# Shaping a minibinder for a polyketide cyclase/dehydrase

A lone phenylalanine marks this site on the target, a polyketide cyclase/dehydrase. Around it lie greasy strand residues, flexible loops and a helix that mixes hydrophobic and acidic side chains. Our binder is a small helical protein of 72 residues. Every structure and binding outcome here is computed, and none is measured.

Target: MMRETQSTWQTEHSIETDAAPEVVWAIFREVPSWKSWNSGIETIEVEGPFADGTWFTMKPPGQEAFRSKLVDVRENEGFTDETCVGHLVVRVAHRIERLASGRTRVTYAVDARGPEASEIGPAISADFPEVLASLAALAAEKSS

Starting binder: MEEEVKQLEEEAEVLKKEGAAPAEPLLRLVERMLKEIDDSGYSEDIEEVIELIKFILRFAFFFYRRYLERNR

Here is the predicted structure of the unmutated complex.
Amino acid sequence: MMRETQSTWQTEHSIETDAAPEVVWAIFREVPSWKSWNSGIETIEVEGPFADGTWFTMKPPGQEAFRSKLVDVRENEGFTDETCVGHLVVRVAHRIERLASGRTRVTYAVDARGPEASEIGPAISADFPEVLASLAALAAEKSS
Amino acid sequence: MEEEVKQLEEEAEVLKKEGAAPAEPLLRLVERMLKEIDDSGYSEDIEEVIELIKFILRFAFFFYRRYLERNR
Repeated sequence: MMRETQSTWQTEHSIETDAAPEVVWAIFREVPSWKSWNSGIETIEVEGPFADGTWFTMKPPGQEAFRSKLVDVRENEGFTDETCVGHLVVRVAHRIERLASGRTRVTYAVDARGPEASEIGPAISADFPEVLASLAALAAEKSS
Repeated sequence: MEEEVKQLEEEAEVLKKEGAAPAEPLLRLVERMLKEIDDSGYSEDIEEVIELIKFILRFAFFFYRRYLERNR
């Protein structure tokens, strides 16, 4: 039974790096390697090219896998994944921006919708600061 | 379906016994949703509610393990 709930929950976390946007993009596009820097991933299987409409199945440590779909994939600028579970819809945008300083800002932005969104949302984004720190460290390694 | 609900209750109890404060809000949500199943408020949407409970528990288990690793 759907209740009259239109609840939306949003948050974002960012980090800056000296790595170029293209370096961050190359890391994002190598989906099978995400588990090497994102400890929230035990296994991941992508079902096609890194492009709009491609599904991937991600298994967190010790838990059942779930499927997400790539949407809004923009080369060197970012991508969004979308996960639908019952009536809950979670989108996580992964943005790459070159700053005037010459540094790069990477942002993970959550948009969760559904009656439970505000209760689940904090858990979805709880490790984003650590995931972003790991990503920035890897991007720095790949830059000279 | 009744067996699946019991399994979810058991998983939630494991997390409660571990006592990790960061997982408590998710466990309260799961308990509320399980009670609503028992109270027949979800009879037509029970599969969707079960899927959502599984999703919530995945985050609760993952978050709890990360919490333990960082607080050793």

Each mutant is built on the incumbent, the best design so far, and compared with it. Residues belong to the binder unless marked as the target's.

## Mutant 1

Leucine 26 to isoleucine and arginine 32 to lysine alter the second helix, where Leu26 touches target Ala123 and Arg32 pairs with target Glu119. The prediction is that this mutant binds worse. No reliable pose emerges, leaving the cause unclear, and the start remains the incumbent.

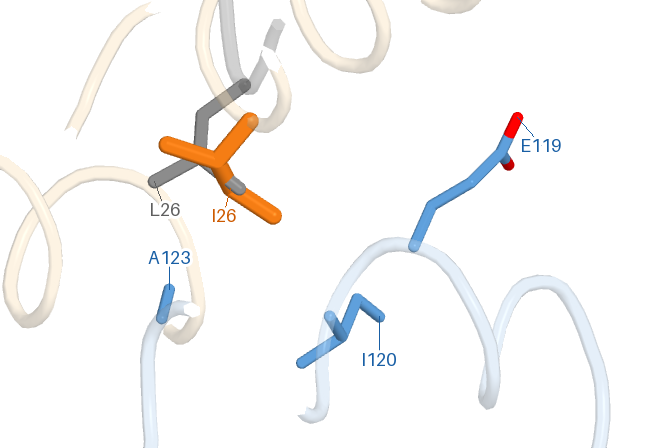
Leucine 26 to isoleucine near target Glu119, Ile120 and Ala123, with the old side chain gray, the new orange and the target's residues blue. Throughout, dashed lines are the polar contacts of just the one model drawn; only those that persist from model to model count as bonds in the text.

## Mutant 2

Aspartate 45 to tyrosine changes a loop residue without steady contacts; phenylalanine 62 to lysine replaces a third-helix ring lying against target Asp127. There is reason to expect stronger binding, and this becomes the incumbent. Tyr45 meets target Met1, while Lys62 forms a salt bridge with Asp127. A positive charge plausibly suits that carboxylate better, though either substitution could contribute.

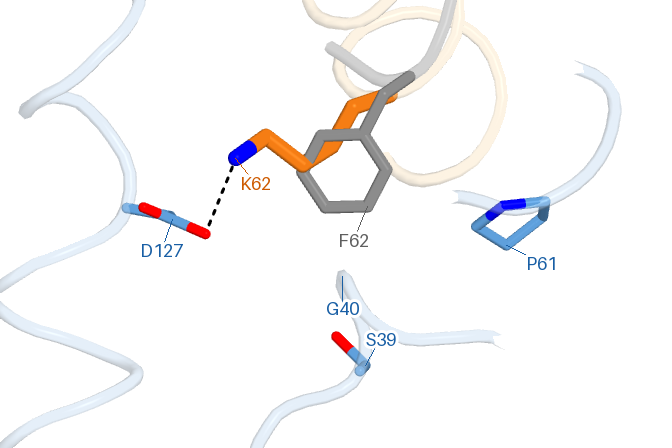
Phenylalanine 62 to lysine near target Pro61 and Asp127.

## Mutant 3

Next come glutamate 36 to glutamine and phenylalanine 61 to histidine. Glu36 grazes target Arg3, and Phe61 rests against target Gln63. I read the prediction as a non-event for binding, so the incumbent stays. Gln36 remains peripheral, and His61 adds a hydrogen bond to Gln63, perhaps worth little where water competes.

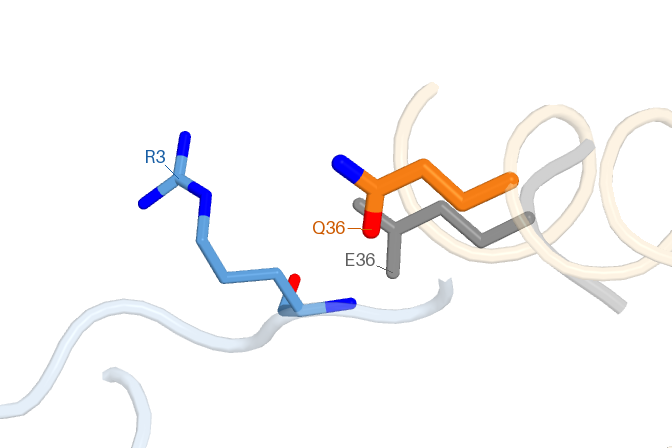
Glutamate 36 to glutamine near target Arg3.

## Mutant 4

Leucine 29 to asparagine replaces a contact with target Glu116 and Glu119. Glutamate 48 to leucine replaces one with target Gly86 and His87, including hydrogen bonds to the histidine. The modelled binder falls far short of the incumbent and is dropped. It has no dependable pose; lost packing, lost hydrogen bonds or both may be responsible.

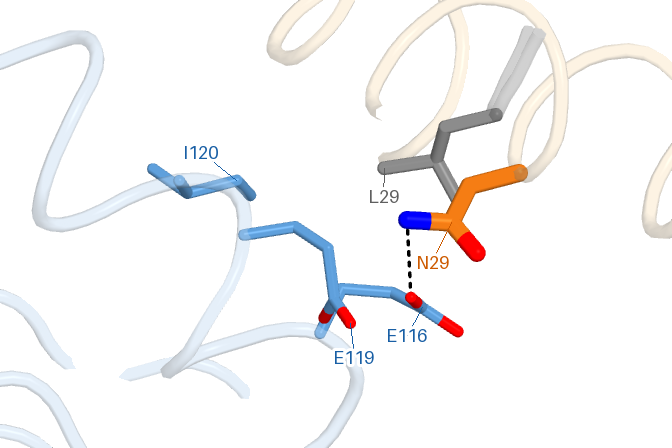
Leucine 29 to asparagine near target Glu116, Glu119 and Ile120.

## Mutant 5

Tyrosine 42 to glutamine alters a loop residue with no steady partner, and phenylalanine 61 to glutamine removes the ring beside target Gln63. Should these be adopted, the predicted hold would weaken, so the incumbent stands. Gln61 keeps its neighbour and Gln42 finds none. Leu29 leaves target Glu116, but the contacts offer no clear explanation.

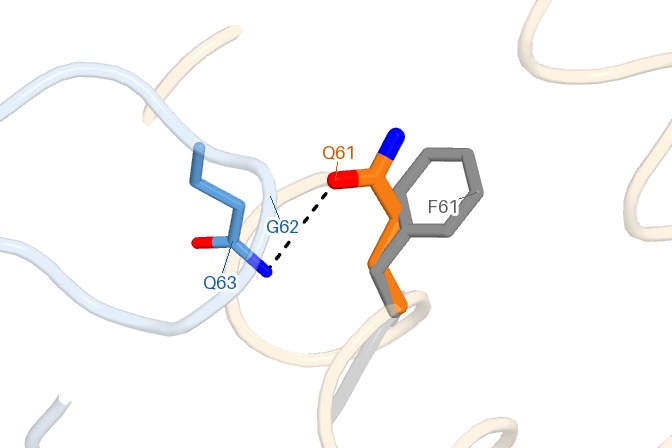
Phenylalanine 61 to glutamine near target Gly62 and Gln63.

## Mutant 6

Leucine 26 to isoleucine returns, beside target Ala123, now with phenylalanine 55 to tyrosine. Phe55 nestles among target Phe66, Val85, Leu88, Val90, Ile120 and Ile124. This mutant is predicted to bind worse and is set aside. Both positions keep their partners. Burying a hydroxyl may be costly, but Ile26 also appears in the weaker mutant 1.

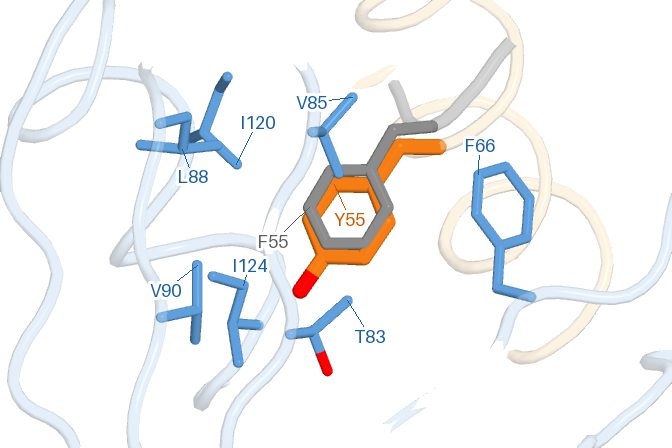
Phenylalanine 55 to tyrosine among target Phe66, Val85, Leu88 and Ile124.

## Mutant 7

Phenylalanine 55 to lysine changes that same pocket residue, while arginine 66 to lysine changes the salt-bridge partner of target Glu130. There is reason to expect much weaker binding, and the incumbent stays. No trustworthy pose appears. A charge in a greasy pocket is the likelier problem, although the two substitutions are not separated.

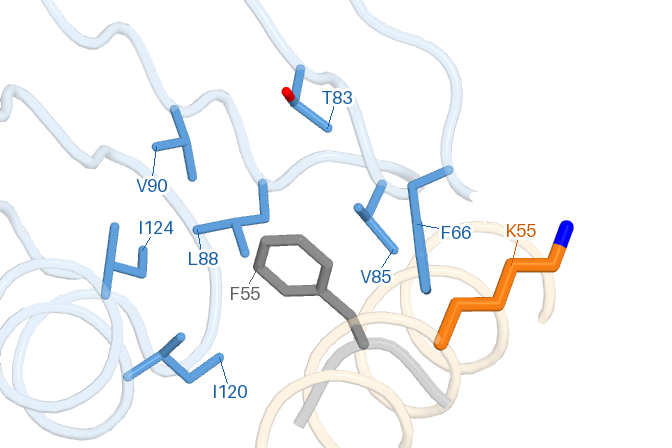
Phenylalanine 55 to lysine, laid onto the incumbent's pose, among target Phe66, Val85 and Leu88.

## Mutant 8

Glutamate 11 to lysine changes a first-helix residue brushing target Gln63; phenylalanine 63 to leucine shrinks a contact with target Ala123 and Ala126. I read this as a large predicted gain, and it becomes the incumbent. Lys11 hydrogen-bonds to Gln63, Leu63 keeps Ala123, and Arg66 reaches the backbone of Ala126. The smaller leucine may let the helices settle together, but the credit belongs to the pair.

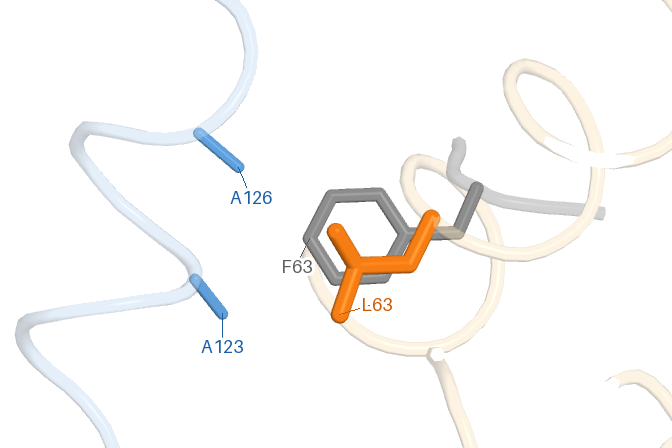
Phenylalanine 63 to leucine near target Ala123 and Ala126.

## Mutant 9

Glutamate 36 to glutamine recurs, with arginine 70 to tryptophan. Glu36 now touches target Met2, and Arg70 pairs with target Glu130. The modelled binder underperforms the incumbent and is dropped. Gln36 only skims Met2, and Trp70 finds no steady partner. Since mutant 3 tolerates Gln36, the lost salt bridge is the likelier cause.

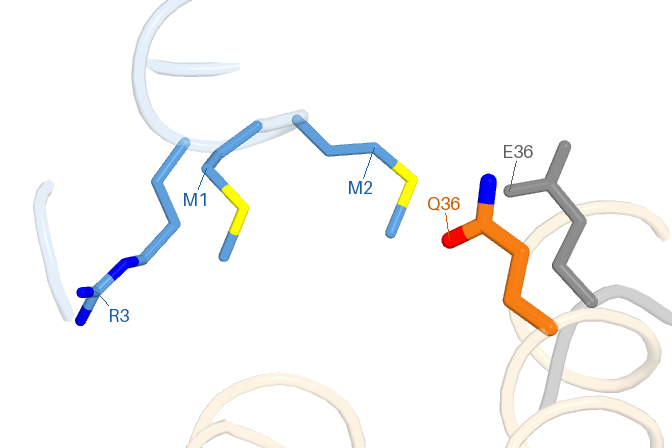
Glutamate 36 to glutamine near target Met1, Met2 and Arg3.

## Mutant 10

Methionine 33 to tyrosine changes a second-helix residue lacking steady contacts; arginine 58 to alanine trims one lying against target Pro60 and Phe66. With these adopted, the target should be held more tightly in the model, making this the incumbent. Tyr33 lies against target Glu116 and hydrogen-bonds to it, while Ala58 touches target Gln63. The new bond, reduced crowding or both may help.

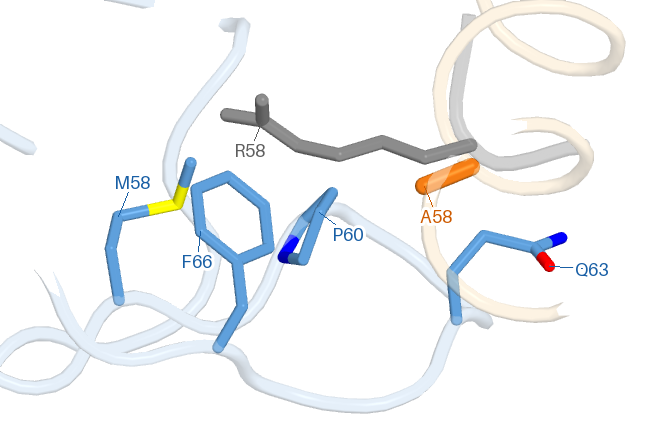
Arginine 58 to alanine near target Pro60, Gln63 and Phe66.

## Mutant 11

Glutamate 36 to lysine reverses a charge that now lacks a steady partner, and isoleucine 56 to leucine reshapes a faint contact with target Glu116 and Ile120. Predicted binding is about the same, so the incumbent stays. Lys36 finds no partner either, and Leu56 settles against Glu116. Both positions seem to allow some latitude.

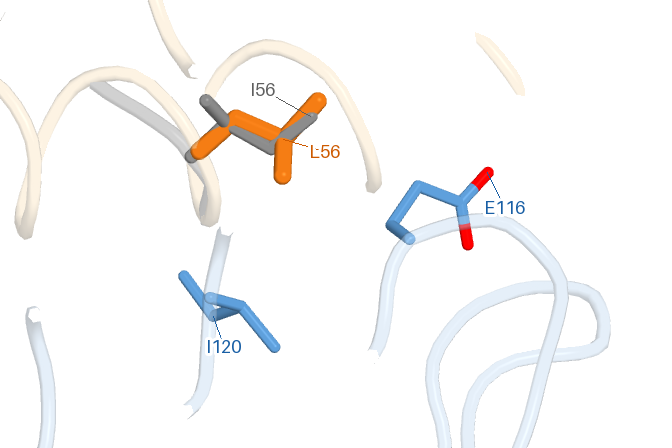
Isoleucine 56 to leucine near target Glu116 and Ile120.

## Mutant 12

We try proline 25 to lysine and arginine 32 to glutamine. Pro25 grazes target Glu119, while Arg32 no longer has a steady contact. Binding is expected to be neither stronger nor weaker, and nothing carries forward. Lys25 also merely grazes Glu119, and Gln32 stays free. A nearby opposite charge does not guarantee a salt bridge.

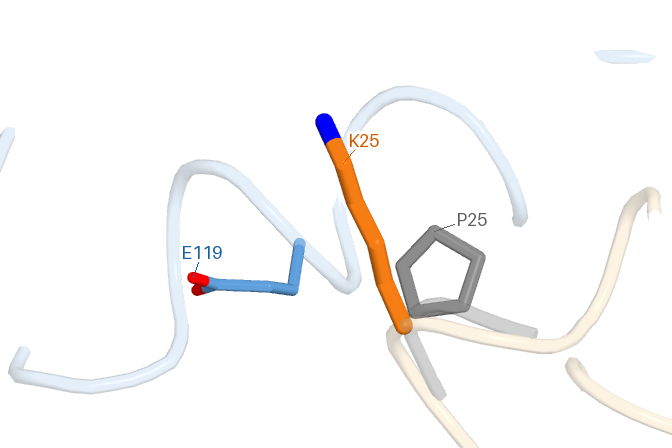
Proline 25 to lysine near target Glu119.

## Mutant 13

Proline 25 to alanine, at the fringe of target Glu119, accompanies leucine 52 to asparagine, a third-helix position touching target Val85 and Glu116. I read this as a large predicted loss, leaving the incumbent in place. Ala25 meets Glu119, and Asn52 retains only Val85. A shorter, polar side chain probably fills this greasy spot poorly.

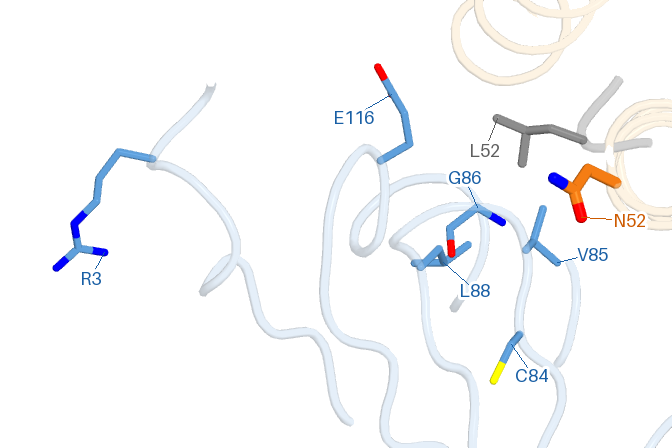
Leucine 52 to asparagine near target Val85, Leu88 and Glu116.

## Mutant 14

Phenylalanine 61 to methionine, beside target Gln63, comes with arginine 66 to phenylalanine. Arg66 bonds to the backbone of target Ala126 and pairs with target Glu130. The modelled binder trails the incumbent badly and is dropped. Met61 still touches Gln63. The new ring at 66 lies against target Ala126, Asp127 and Glu130 but cannot replace arginine's polar bonds, which likely explains part of the loss.

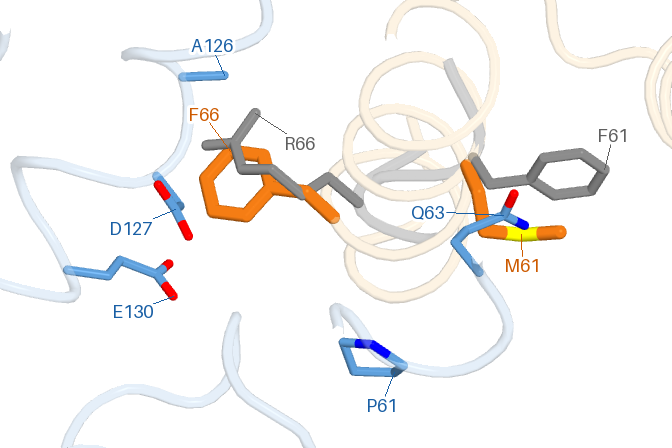
Arginine 66 to phenylalanine and phenylalanine 61 to methionine near target Gln63, Ala126, Asp127 and Glu130.

## Mutant 15

Leucine 26 to alanine shortens a contact with target Glu119 and Ile120; leucine 52 to alanine shortens one with target Val85 and Glu116. Should these be adopted, the predicted hold would be far weaker, so the incumbent stands. Ala26 scarcely reaches its partners, Ala52 keeps only Val85, and Phe55 and Phe59 both leave Ile120. The leucines appear to support the surrounding packing.

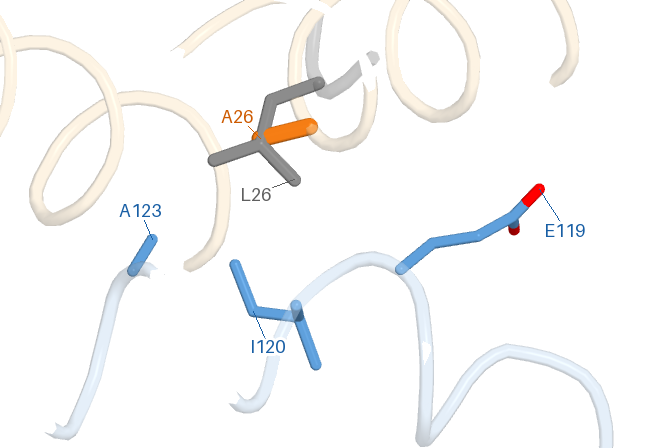
Leucine 26 to alanine near target Glu119, Ile120 and Ala123.

## Mutant 16

Alanine 58 to leucine and phenylalanine 61 to tyrosine enlarge two residues touching target Gln63. This mutant is predicted to bind worse and is set aside. Both keep Gln63, and Leu58 adds target Pro60 and Phe66, but Lys11 loses its hydrogen bond and Phe55 and Phe59 each lose a partner. Extra bulk may nudge the helix out of place.

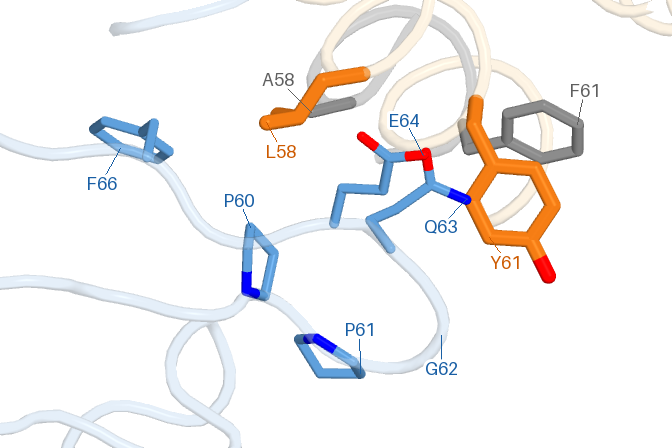
Alanine 58 to leucine and phenylalanine 61 to tyrosine near target Pro60, Gln63 and Phe66.

## Mutant 17

Isoleucine 56 to valine trims a light contact with target Glu116 and Ile120; arginine 65 to leucine replaces a hydrogen-bond donor to the backbone of target Pro61. Weaker binding is expected, and the incumbent stays. Val56 meets Ile120, Leu65 only brushes Pro61, and Lys11 loses its bond too. Those losses may contribute, although mutant 12 loses the Arg65 bond without apparent cost.

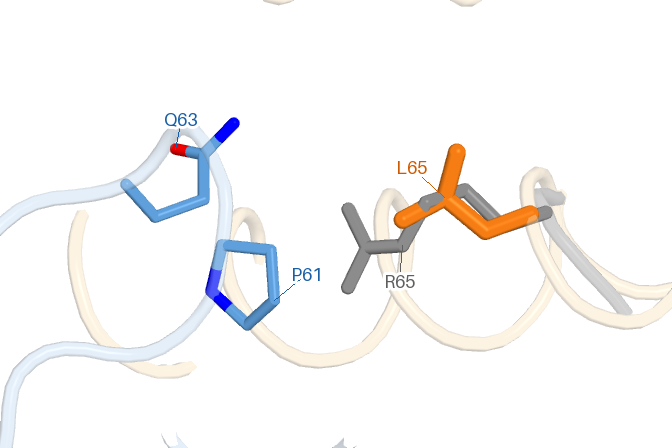
Arginine 65 to leucine near target Pro61 and Gln63.

## Mutant 18

Leucine 29 to phenylalanine, against target Glu116 and Glu119, accompanies phenylalanine 55 to methionine in the hydrophobic pocket. I read the prediction as a large loss, so neither is kept. Phe29 adds target Pro115, while Met55 loses target Phe66 and Ile124. The pocket seems to need a ring's breadth, though bulk at 29 could also hurt.

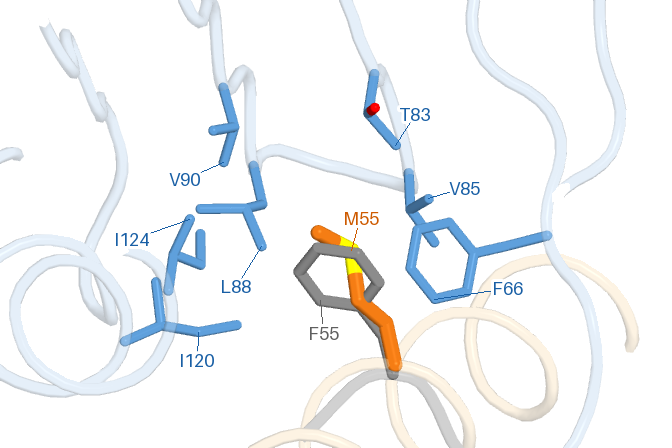
Phenylalanine 55 to methionine among target Phe66, Val85, Leu88 and Ile124.

## Mutant 19

Leucine 26 to arginine replaces a contact with target Glu119 and Ile120; tyrosine 33 to alanine removes the side chain bonded to target Glu116. The modelled binder performs far below the incumbent and is dropped. Arg26 hydrogen-bonds to the backbone of Glu119 but gives up the packing, and Ala33 has no steady contact. One new bond apparently cannot repay both losses.

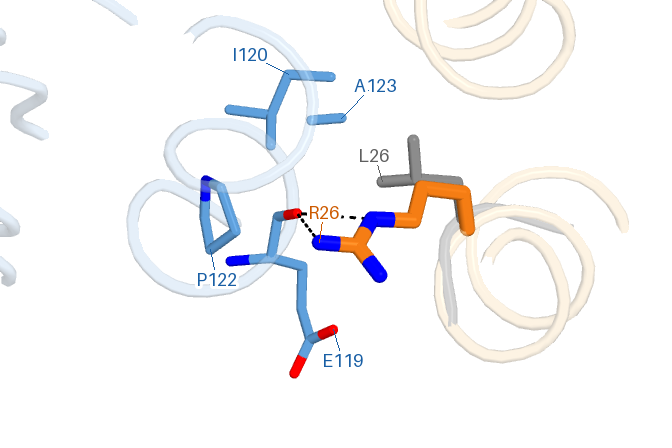
Leucine 26 to arginine near target Glu119, Ile120 and Ala123.

## The resulting design

The best design is mutant 10, which carries Tyr45 and Lys62 from mutant 2, Lys11 and Leu63 from mutant 8, and its own Tyr33 and Ala58. It is predicted to bind far better than the start, with a confidently modelled interface.

Final binder: MEEEVKQLEEKAEVLKKEGAAPAEPLLRLVERYLKEIDDSGYSEYIEEVIELIKFILAFAFKLYRRYLERNR

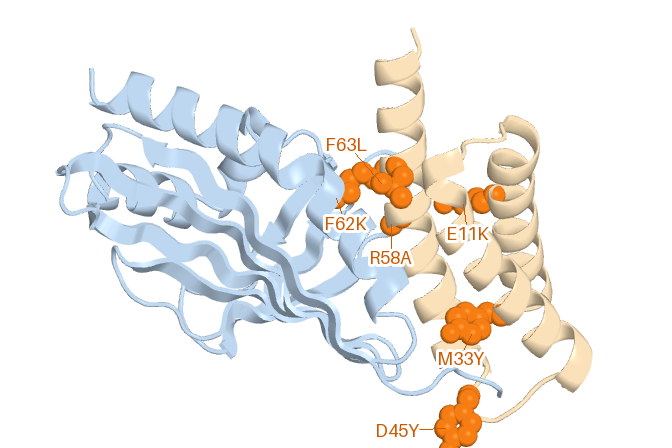
The final complex, with the target pale blue, the binder pale orange and side chains differing from the start as orange spheres.

## What the target wants

Since substitutions come in pairs, single-position preferences are inferences. The predictions favor a hydrophobic centre: Phe55 in the pocket around target Phe66, Val85, Leu88, Ile120 and Ile124, with Phe59 alongside and leucines at 26, 29, 52 and 63.

Around it, they favor matched polar partners: Lys62 for target Asp127, Arg66 for target Glu130 and the Ala126 backbone, Tyr33 for target Glu116, and Lys11 for target Gln63. Position 58 does well small, while 25 and 36 look permissive. The predictions argue against adding polarity to the centre, shrinking its leucines, crowding the target's Gln63 loop, or trading the arginines near target Glu130 for aromatic rings.